Tuning a minibinder against ribosomal protein uS15

The target was uS15, a protein of the small ribosomal subunit, from Buchnera aphidicola subsp. Baizongia pistaciae. Its site was mostly helical, with exposed hydrophobic side chains among many arginines and lysines.

Target sequence: MSENMNIKSKIITQFGVNSKDSGKSEVQIALLTNRINYLQNHFSLHKKDHCSRRGLLNMVSKRRKLLNYLKDENISRYINIINQLKLRR

Starting binder, 66 residues: DEEELEEEIKEAYAEFLENLDELVEKRIAIQGIEDPDEELEIDDEMQKEMDAIFEELERALEEIEQ

Modelled complex:
């Protein structure tokens, strides 16, 4: 998981105000997207892993709730993050 | 050939994630959950829909990877 730690730091820097802005909605959404894509790739190797299915569901749900919150709070930020991460509306 | 196969696999995963996100969005709205840390309740109907989405992915990947 060392590669994920390095990627995590890059995401925080890219989407935050600075390297310490890990709590910002966009940062959380980006981190979840990276982890969702990572787990998605693992399903091709572990198709019957029901525990991973629940984990993936929880991450997609958390990301959607954060997106809903951002959409209600600031539509411009919502549009920006969706375009940057190529997420569905 | 391998490049084309990888693209088909990528498309199958993209469709899978889109379907899963749509299911989650619908269930969040129905349950009225706003807290990102509060888990969705998975009733029998949602479980069936989840199973169908995962089964569709498995079927698509199996068809591609034969």
């Amino acid at each position: 998981m060392s590669e994920n730690m390095n990627i995590k730091s890059k995401i925080i820097t890219q989407f935050g105000v600075n390297s310490k802005d890990s709590g910002k909605s966009e940062v959380q959404i980006a981190l979840l997207t990276n982890r969702i894509n990572y787990l998605q790739n693992h399903f091709s190797l572990h198709k019957k892993d029901h525990c991973s299915r629940r984990g993936l569901l929880n991450m997609v749900s958390k990301r959607r709730k954060l997106l809903n919150y951002l959409k209600d709070e600031n539509i411009s930020r919502y549009i920006n993050i969706i375009n940057q991460l190529k997420l569905r509306r | 050939d391998e490049e084309e196969l990888e693209e088909e696999i990528k498309e199958a995963y993209a469709e899978f994630l889109e379907n899963l996100d749509e299911l989650v969005e619908k269930r969040i709205a129905i349950q009225g959950i706003e807290d990102p840390d509060e888990e969705l309740e998975i009733d029998d109907e949602m479980q069936k829909e989840m199973d169908a989405i995962f089964e569709e992915l498995e079927r698509a990947l199996e068809e591609i990877e034969q």

The binder met this site with two helices and the loop between them. All structures and effects on binding were computed, and none was measured. Each round made replacements in the template, meaning the best design so far.

Round 1 made E22A+E25Q+I28V in the first helix. Binder Glu22 had rested against target Arg88, Glu25 had touched target Arg64 and formed a salt bridge with Arg88, and Ile28 had lain against target Arg64 and Lys65. Predicted affinity fell sharply. Both Arg88 contacts disappeared, Val28 reached only Lys65, and binder Phe54 lost target Phe43. Removing two acids beside a basic surface probably hurt, although no single replacement could be blamed.

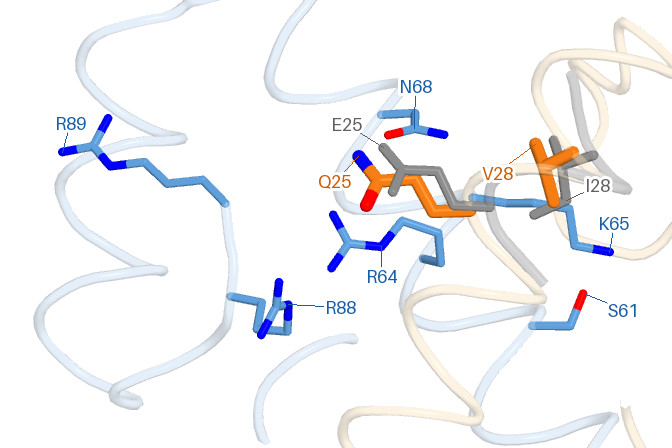
I28V and E25Q near target Arg64, Lys65 and Arg88, with old side chains gray, new ones orange and target residues blue. Only one of the repeated predictions is pictured each time, with dashes for its possible hydrogen bonds; a bond that most other predictions lack is treated as absent in the text.

Round 2 tried P36A in the loop, where proline touched target Lys62 and Leu66 and its backbone hydrogen-bonded to Lys65. Predicted affinity was about the same. Alanine kept the hydrogen bond and the Leu66 contact, suggesting that touching Lys62 from here mattered little. The template retained proline.

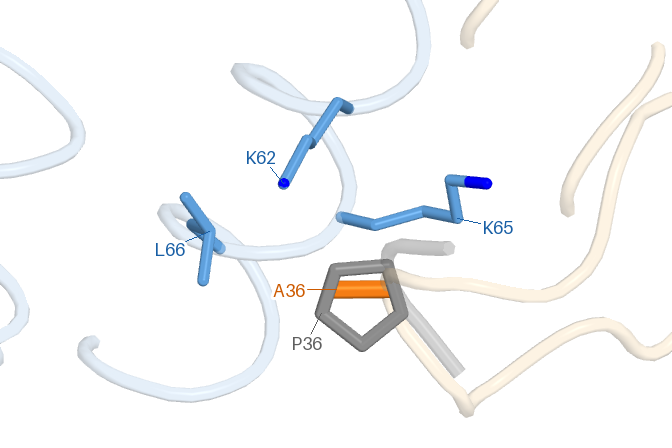
P36A beside target Lys62, Lys65 and Leu66.

Round 3 introduced E39L, replacing a loop glutamate that lay against target Asn58. The modelled interaction became much weaker. The binder could no longer be placed reliably, so there were no trustworthy contacts to explain the loss.

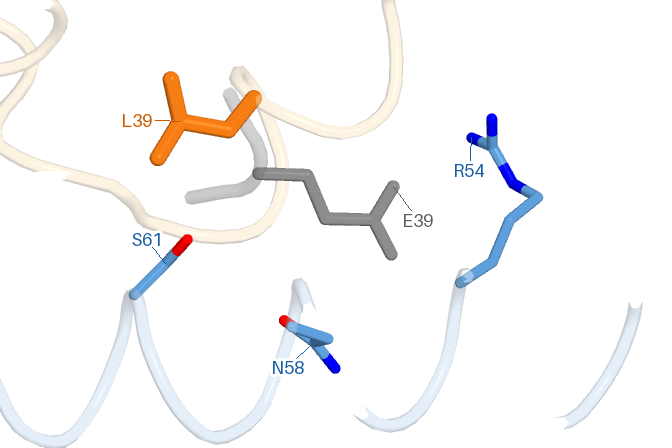
E39L with target Arg54, Asn58 and Ser61.

Round 4 tested F16L in the first helix, where phenylalanine rested on target Leu56. Predicted affinity hardly moved, and the template stayed as it was. Leucine only grazed Leu56, but binder Leu17 gained a contact with it, perhaps compensating.

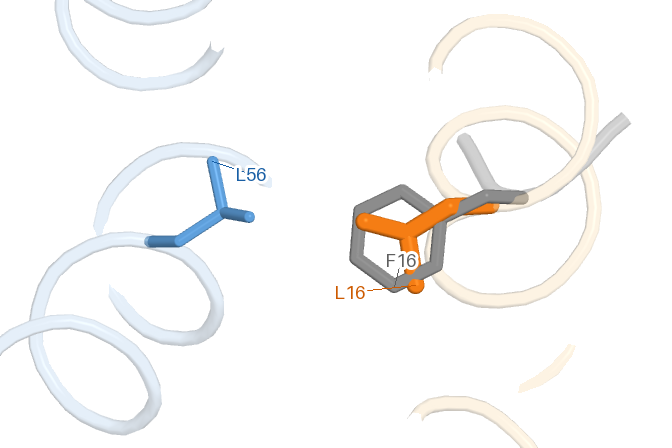
F16L beside target Leu56.

Round 5 reversed a charge with E25K, at the glutamate that touched target Arg64 and paired with Arg88. Predicted affinity was lower. Lysine still lay against Arg64 but lost the salt bridge, and a new bridge from binder Glu22 to Arg88 did not make up for it. A positive charge near two arginines was probably unfavorable.

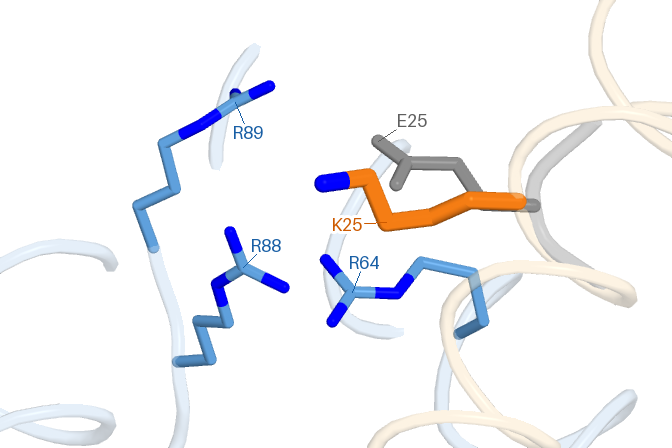
E25K near target Arg64, Arg88 and Arg89.

Round 6 placed L57Y in the second helix, where the binder's leucine had no lasting contact with the target. Predicted affinity rose, and this design became the template. Tyrosine brushed target Phe43, while binder Tyr13 gained a hydrogen bond to the backbone of target Ile36 and binder Leu17 lost target Gln40. With so little direct contact, the benefit may have come from a shift in how the helices sat.

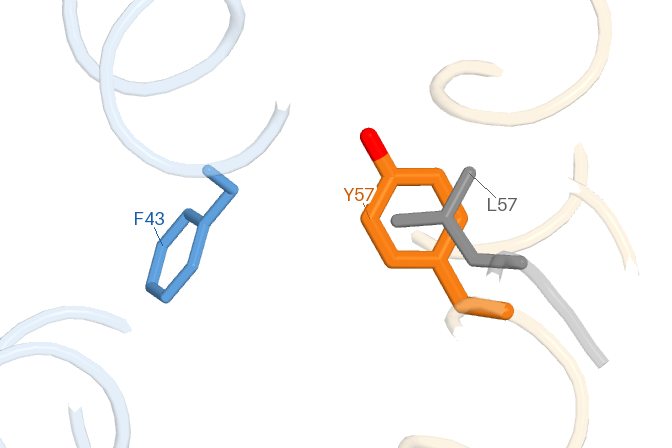
L57Y beside target Phe43.

Round 7 made I28L, exchanging the isoleucine against target Arg64 and Lys65 for its isomer. The modelled interaction was essentially unchanged. Leucine kept both contacts, so the position of the branch seemed unimportant. Isoleucine stayed.

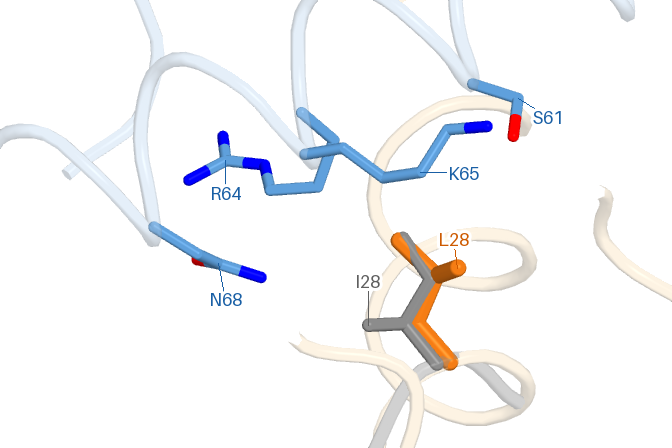
I28L near target Arg64 and Lys65.

Round 8 tried E38Y at a loop residue whose backbone hydrogen-bonded to target Lys65. Predicted affinity held level, and the replacement was not kept. The bond survived, presumably because it did not depend on the side chain. Added loop contacts with target Asn58, Lys62 and Lys65 brought no clear benefit.

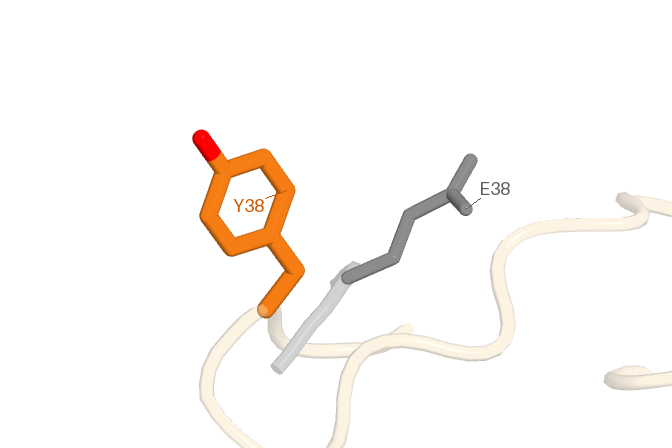
E38Y, with no target residue near enough to be drawn.

Round 9 combined L17I+E34L+E58Y. In the binder's first helix Leu17 had touched target Ile36, in its loop Glu34 had grazed target Tyr69, and in its second helix Glu58 had formed a salt bridge with target Arg53. The modelled interaction got stronger, and all three replacements entered the template.

Binder Ile17 now reached both Ile36 and Leu56 of the target, while Leu34 remained marginal. Binder Tyr58 gave up the salt bridge to lie against target Lys47 and hydrogen-bond to the backbones of Phe43 and Lys47. Elsewhere, binder Leu20 lost target Leu57. Better hydrophobic fit at position 17 and the new bonds at 58 were both plausible causes, but neither was tested alone.

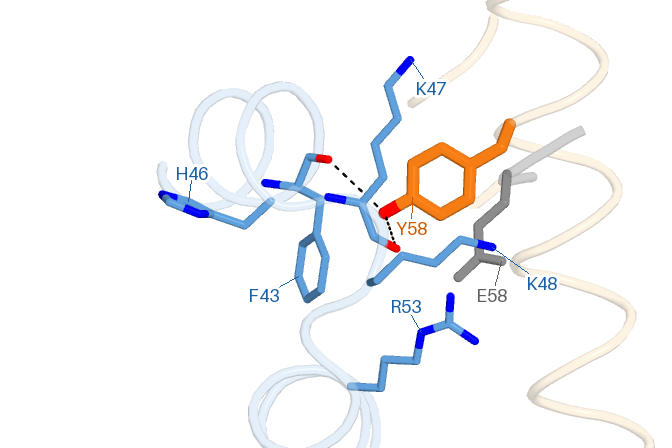
E58Y near target Phe43, Lys47 and Arg53.

Round 10 introduced I17D at the isoleucine that contacted target Ile36 and Leu56. Predicted affinity dropped steeply. Aspartate traded those contacts for a hydrogen bond to target Gln40 and a salt bridge with Arg63, and binder Tyr13 lost its bond to the target backbone. The new polar pairs probably could not repay the lost packing and the cost of stripping water from a carboxylate.

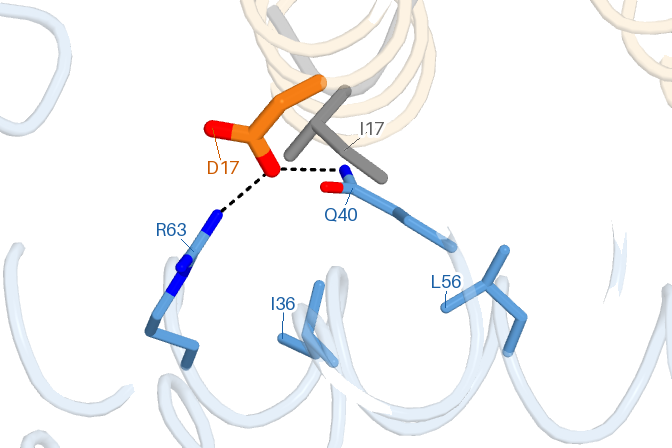
I17D among target Ile36, Gln40, Leu56 and Arg63.

Round 11 made I9E+Y13F+E22A in the first helix. Binder Ile9 had grazed target Gln40, Tyr13 had touched Gln40 and bonded to the backbone of target Ile36, and Glu22 had rested on target Arg88. Predicted affinity was similar, leaving the template in place. Glu9 and Ala22 made only glancing contacts, Phe13 lay against Ile36 and Gln40, and binder Leu61 gained target Ser44. Unless opposing effects cancelled, the tyrosine hydroxyl and the acid at position 22 were dispensable.

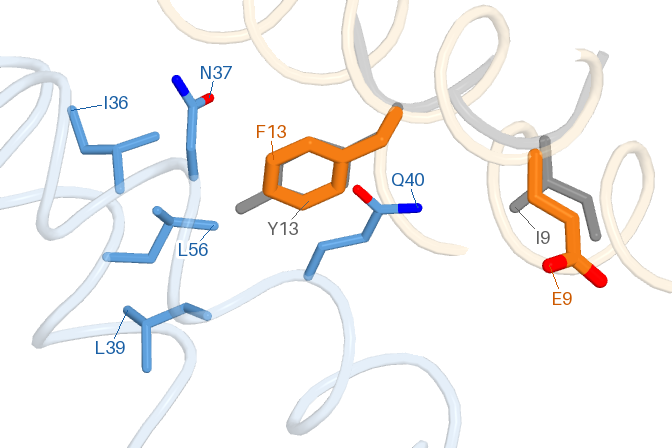
Y13F and I9E near target Ile36 and Gln40.

Round 12 tested E25A+E38W+E39Q. Binder Glu25 had touched target Arg64 and paired with Arg88, while in the loop Glu38 bonded through its backbone to target Lys65, which Glu39 now skimmed. Predicted affinity fell. Ala25 lost the salt bridge, and Gln39 stayed marginal. Trp38 kept the backbone bond and leaned on Lys65, but binder Ile33 and Pro36 lost their packing there. The missing bridge echoed rounds 1 and 5, though the disturbed loop may also have contributed.

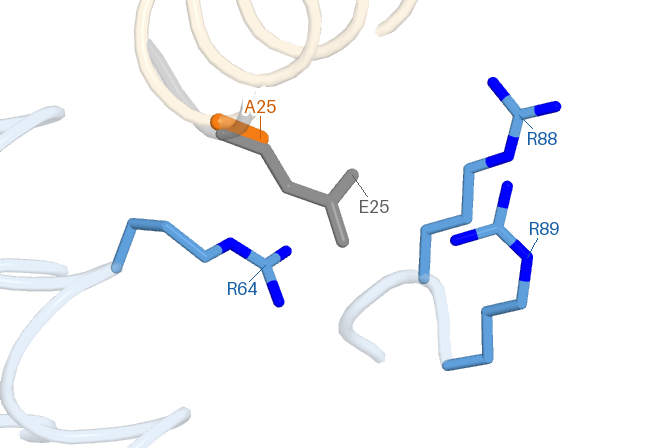
E25A near target Arg64, Arg88 and Arg89.

Round 13 tried Y58W, replacing the tyrosine that touched target Lys47 and bonded to the backbones of Phe43 and Lys47. The modelled interaction was about as strong as before. Tryptophan kept only the packing against Lys47, its larger ring perhaps offsetting the lost bonds. The template kept tyrosine.

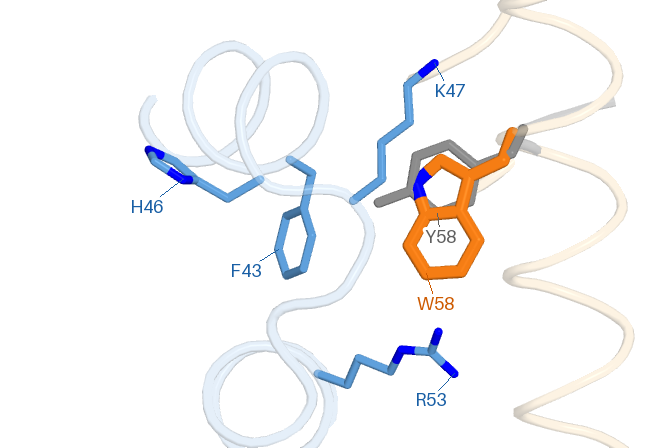
Y58W near target Phe43, His46 and Lys47.

Round 14 made Y57F at a binder tyrosine that by now lightly touched target Gln40. Predicted affinity showed no real change, and tyrosine stayed. Phenylalanine brushed target Phe43, suggesting that the earlier gain at this position owed more to the ring than to its hydroxyl.

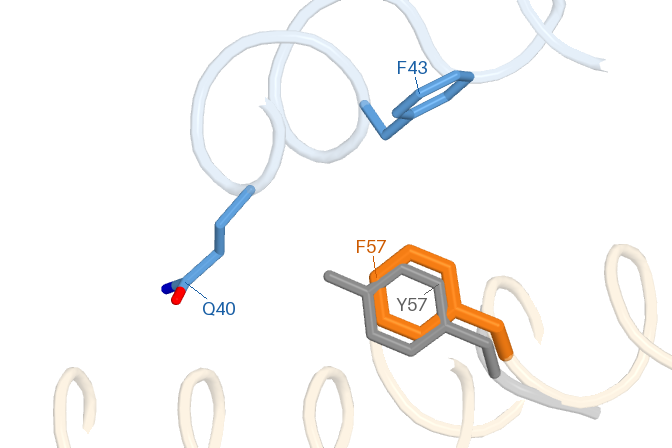
Y57F near target Gln40 and Phe43.

Round 15 introduced D37S at the loop aspartate paired with target Lys62. Predicted affinity remained comparable, and the replacement was not adopted. Serine made no lasting contact, so this salt bridge appeared to be worth little, as is common for charge pairs exposed to water.

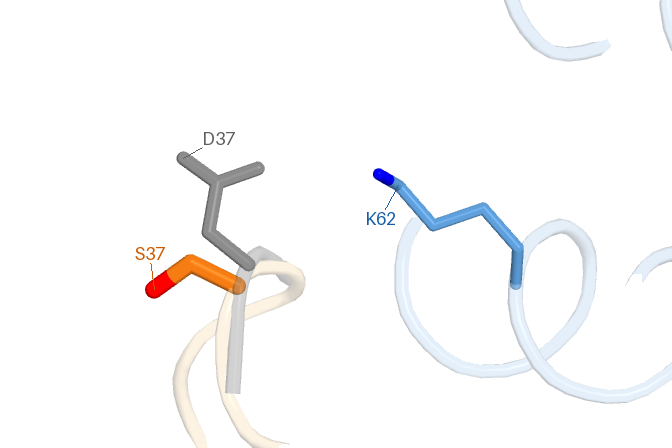
D37S beside target Lys62.

Round 16 tested Y13L, at the tyrosine that lay on target Gln40 and bonded to the Ile36 backbone. Predicted affinity was far lower. Leucine retained only the Gln40 contact. Phenylalanine had also lacked the hydrogen bond yet was tolerated in round 11, so the likelier cause was the loss of a ring large enough to reach Ile36.

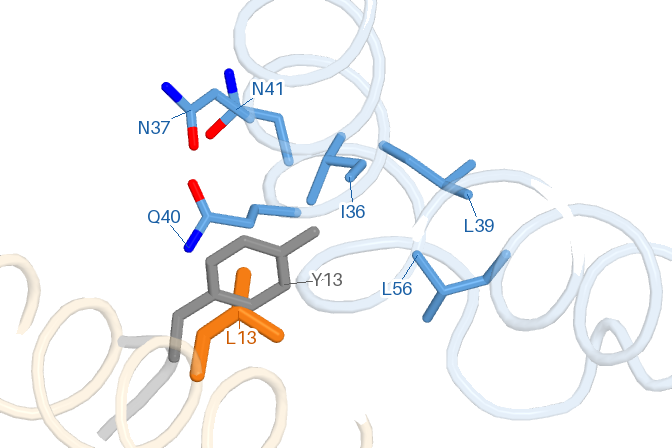
Y13L near target Ile36, Leu39 and Gln40.

Round 17 applied F16L to the current template, in which phenylalanine still rested on target Leu56. Predicted affinity rose, and the replacement was kept. Leucine again only grazed Leu56, but binder Leu20 regained target Leu57, and target Arg53 gained packing from binder Met50 and a salt bridge from Glu55. The smaller side chain may have let the helices settle differently alongside the replacements adopted since round 4, when the same change had been neutral.

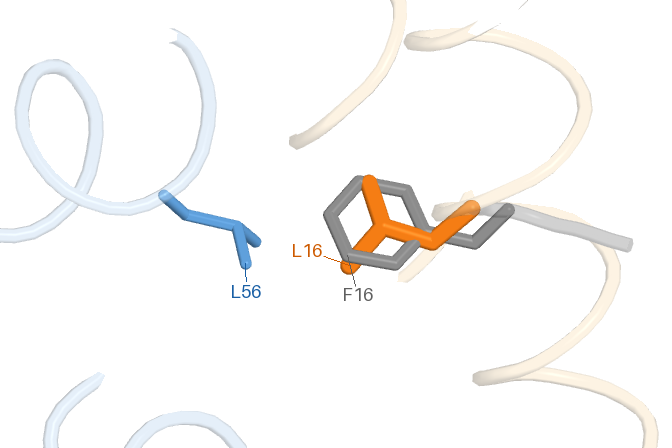
F16L next to target Leu56.

That design was the best overall. It carried F16L+L17I+E34L+L57Y+E58Y, its interface was modelled with confidence, and its predicted affinity was far higher than that of the starting binder.

Final binder: DEEELEEEIKEAYAELIENLDELVEKRIAIQGILDPDEELEIDDEMQKEMDAIFEEYYRALEEIEQ

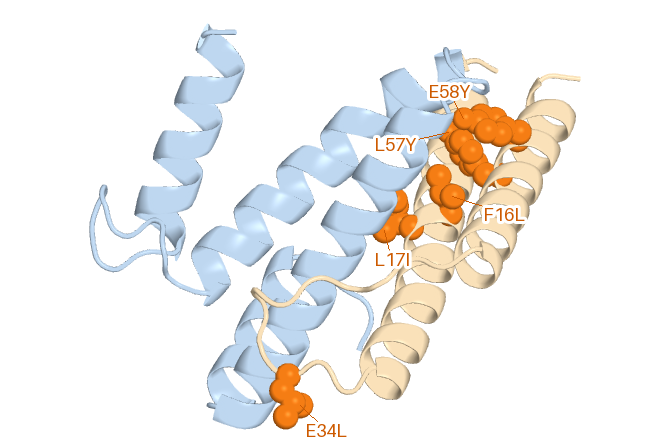
The final complex, with the target pale blue, the binder pale orange and side chains that differ from the start as orange spheres.

The predictions favored a hydrophobic binder face over target Ile36, Phe43, Leu56 and Leu57. On the binder, this meant an aromatic ring at 13, a nonpolar residue such as isoleucine at 17, aromatics at 57 and probably 58, and, in that setting, leucine at 16. Binder Leu20, Val24, Met50 and Phe54 also lined the interface but were never varied.

Around that face, the predictions favored acids facing the target's arginines, most clearly binder Glu25 opposite Arg88. Binder Asp21 bridged to target Arg64 and Arg88, and binder Asp51 and Glu55 to target Arg53, though these went untested. Binder positions 28, 36, 37 and 38 tolerated the single replacements tried. The changes to avoid were an acid at 17, loss of the ring at 13, loss of the acid at 25 and, for reasons the contacts left open, leucine at 39.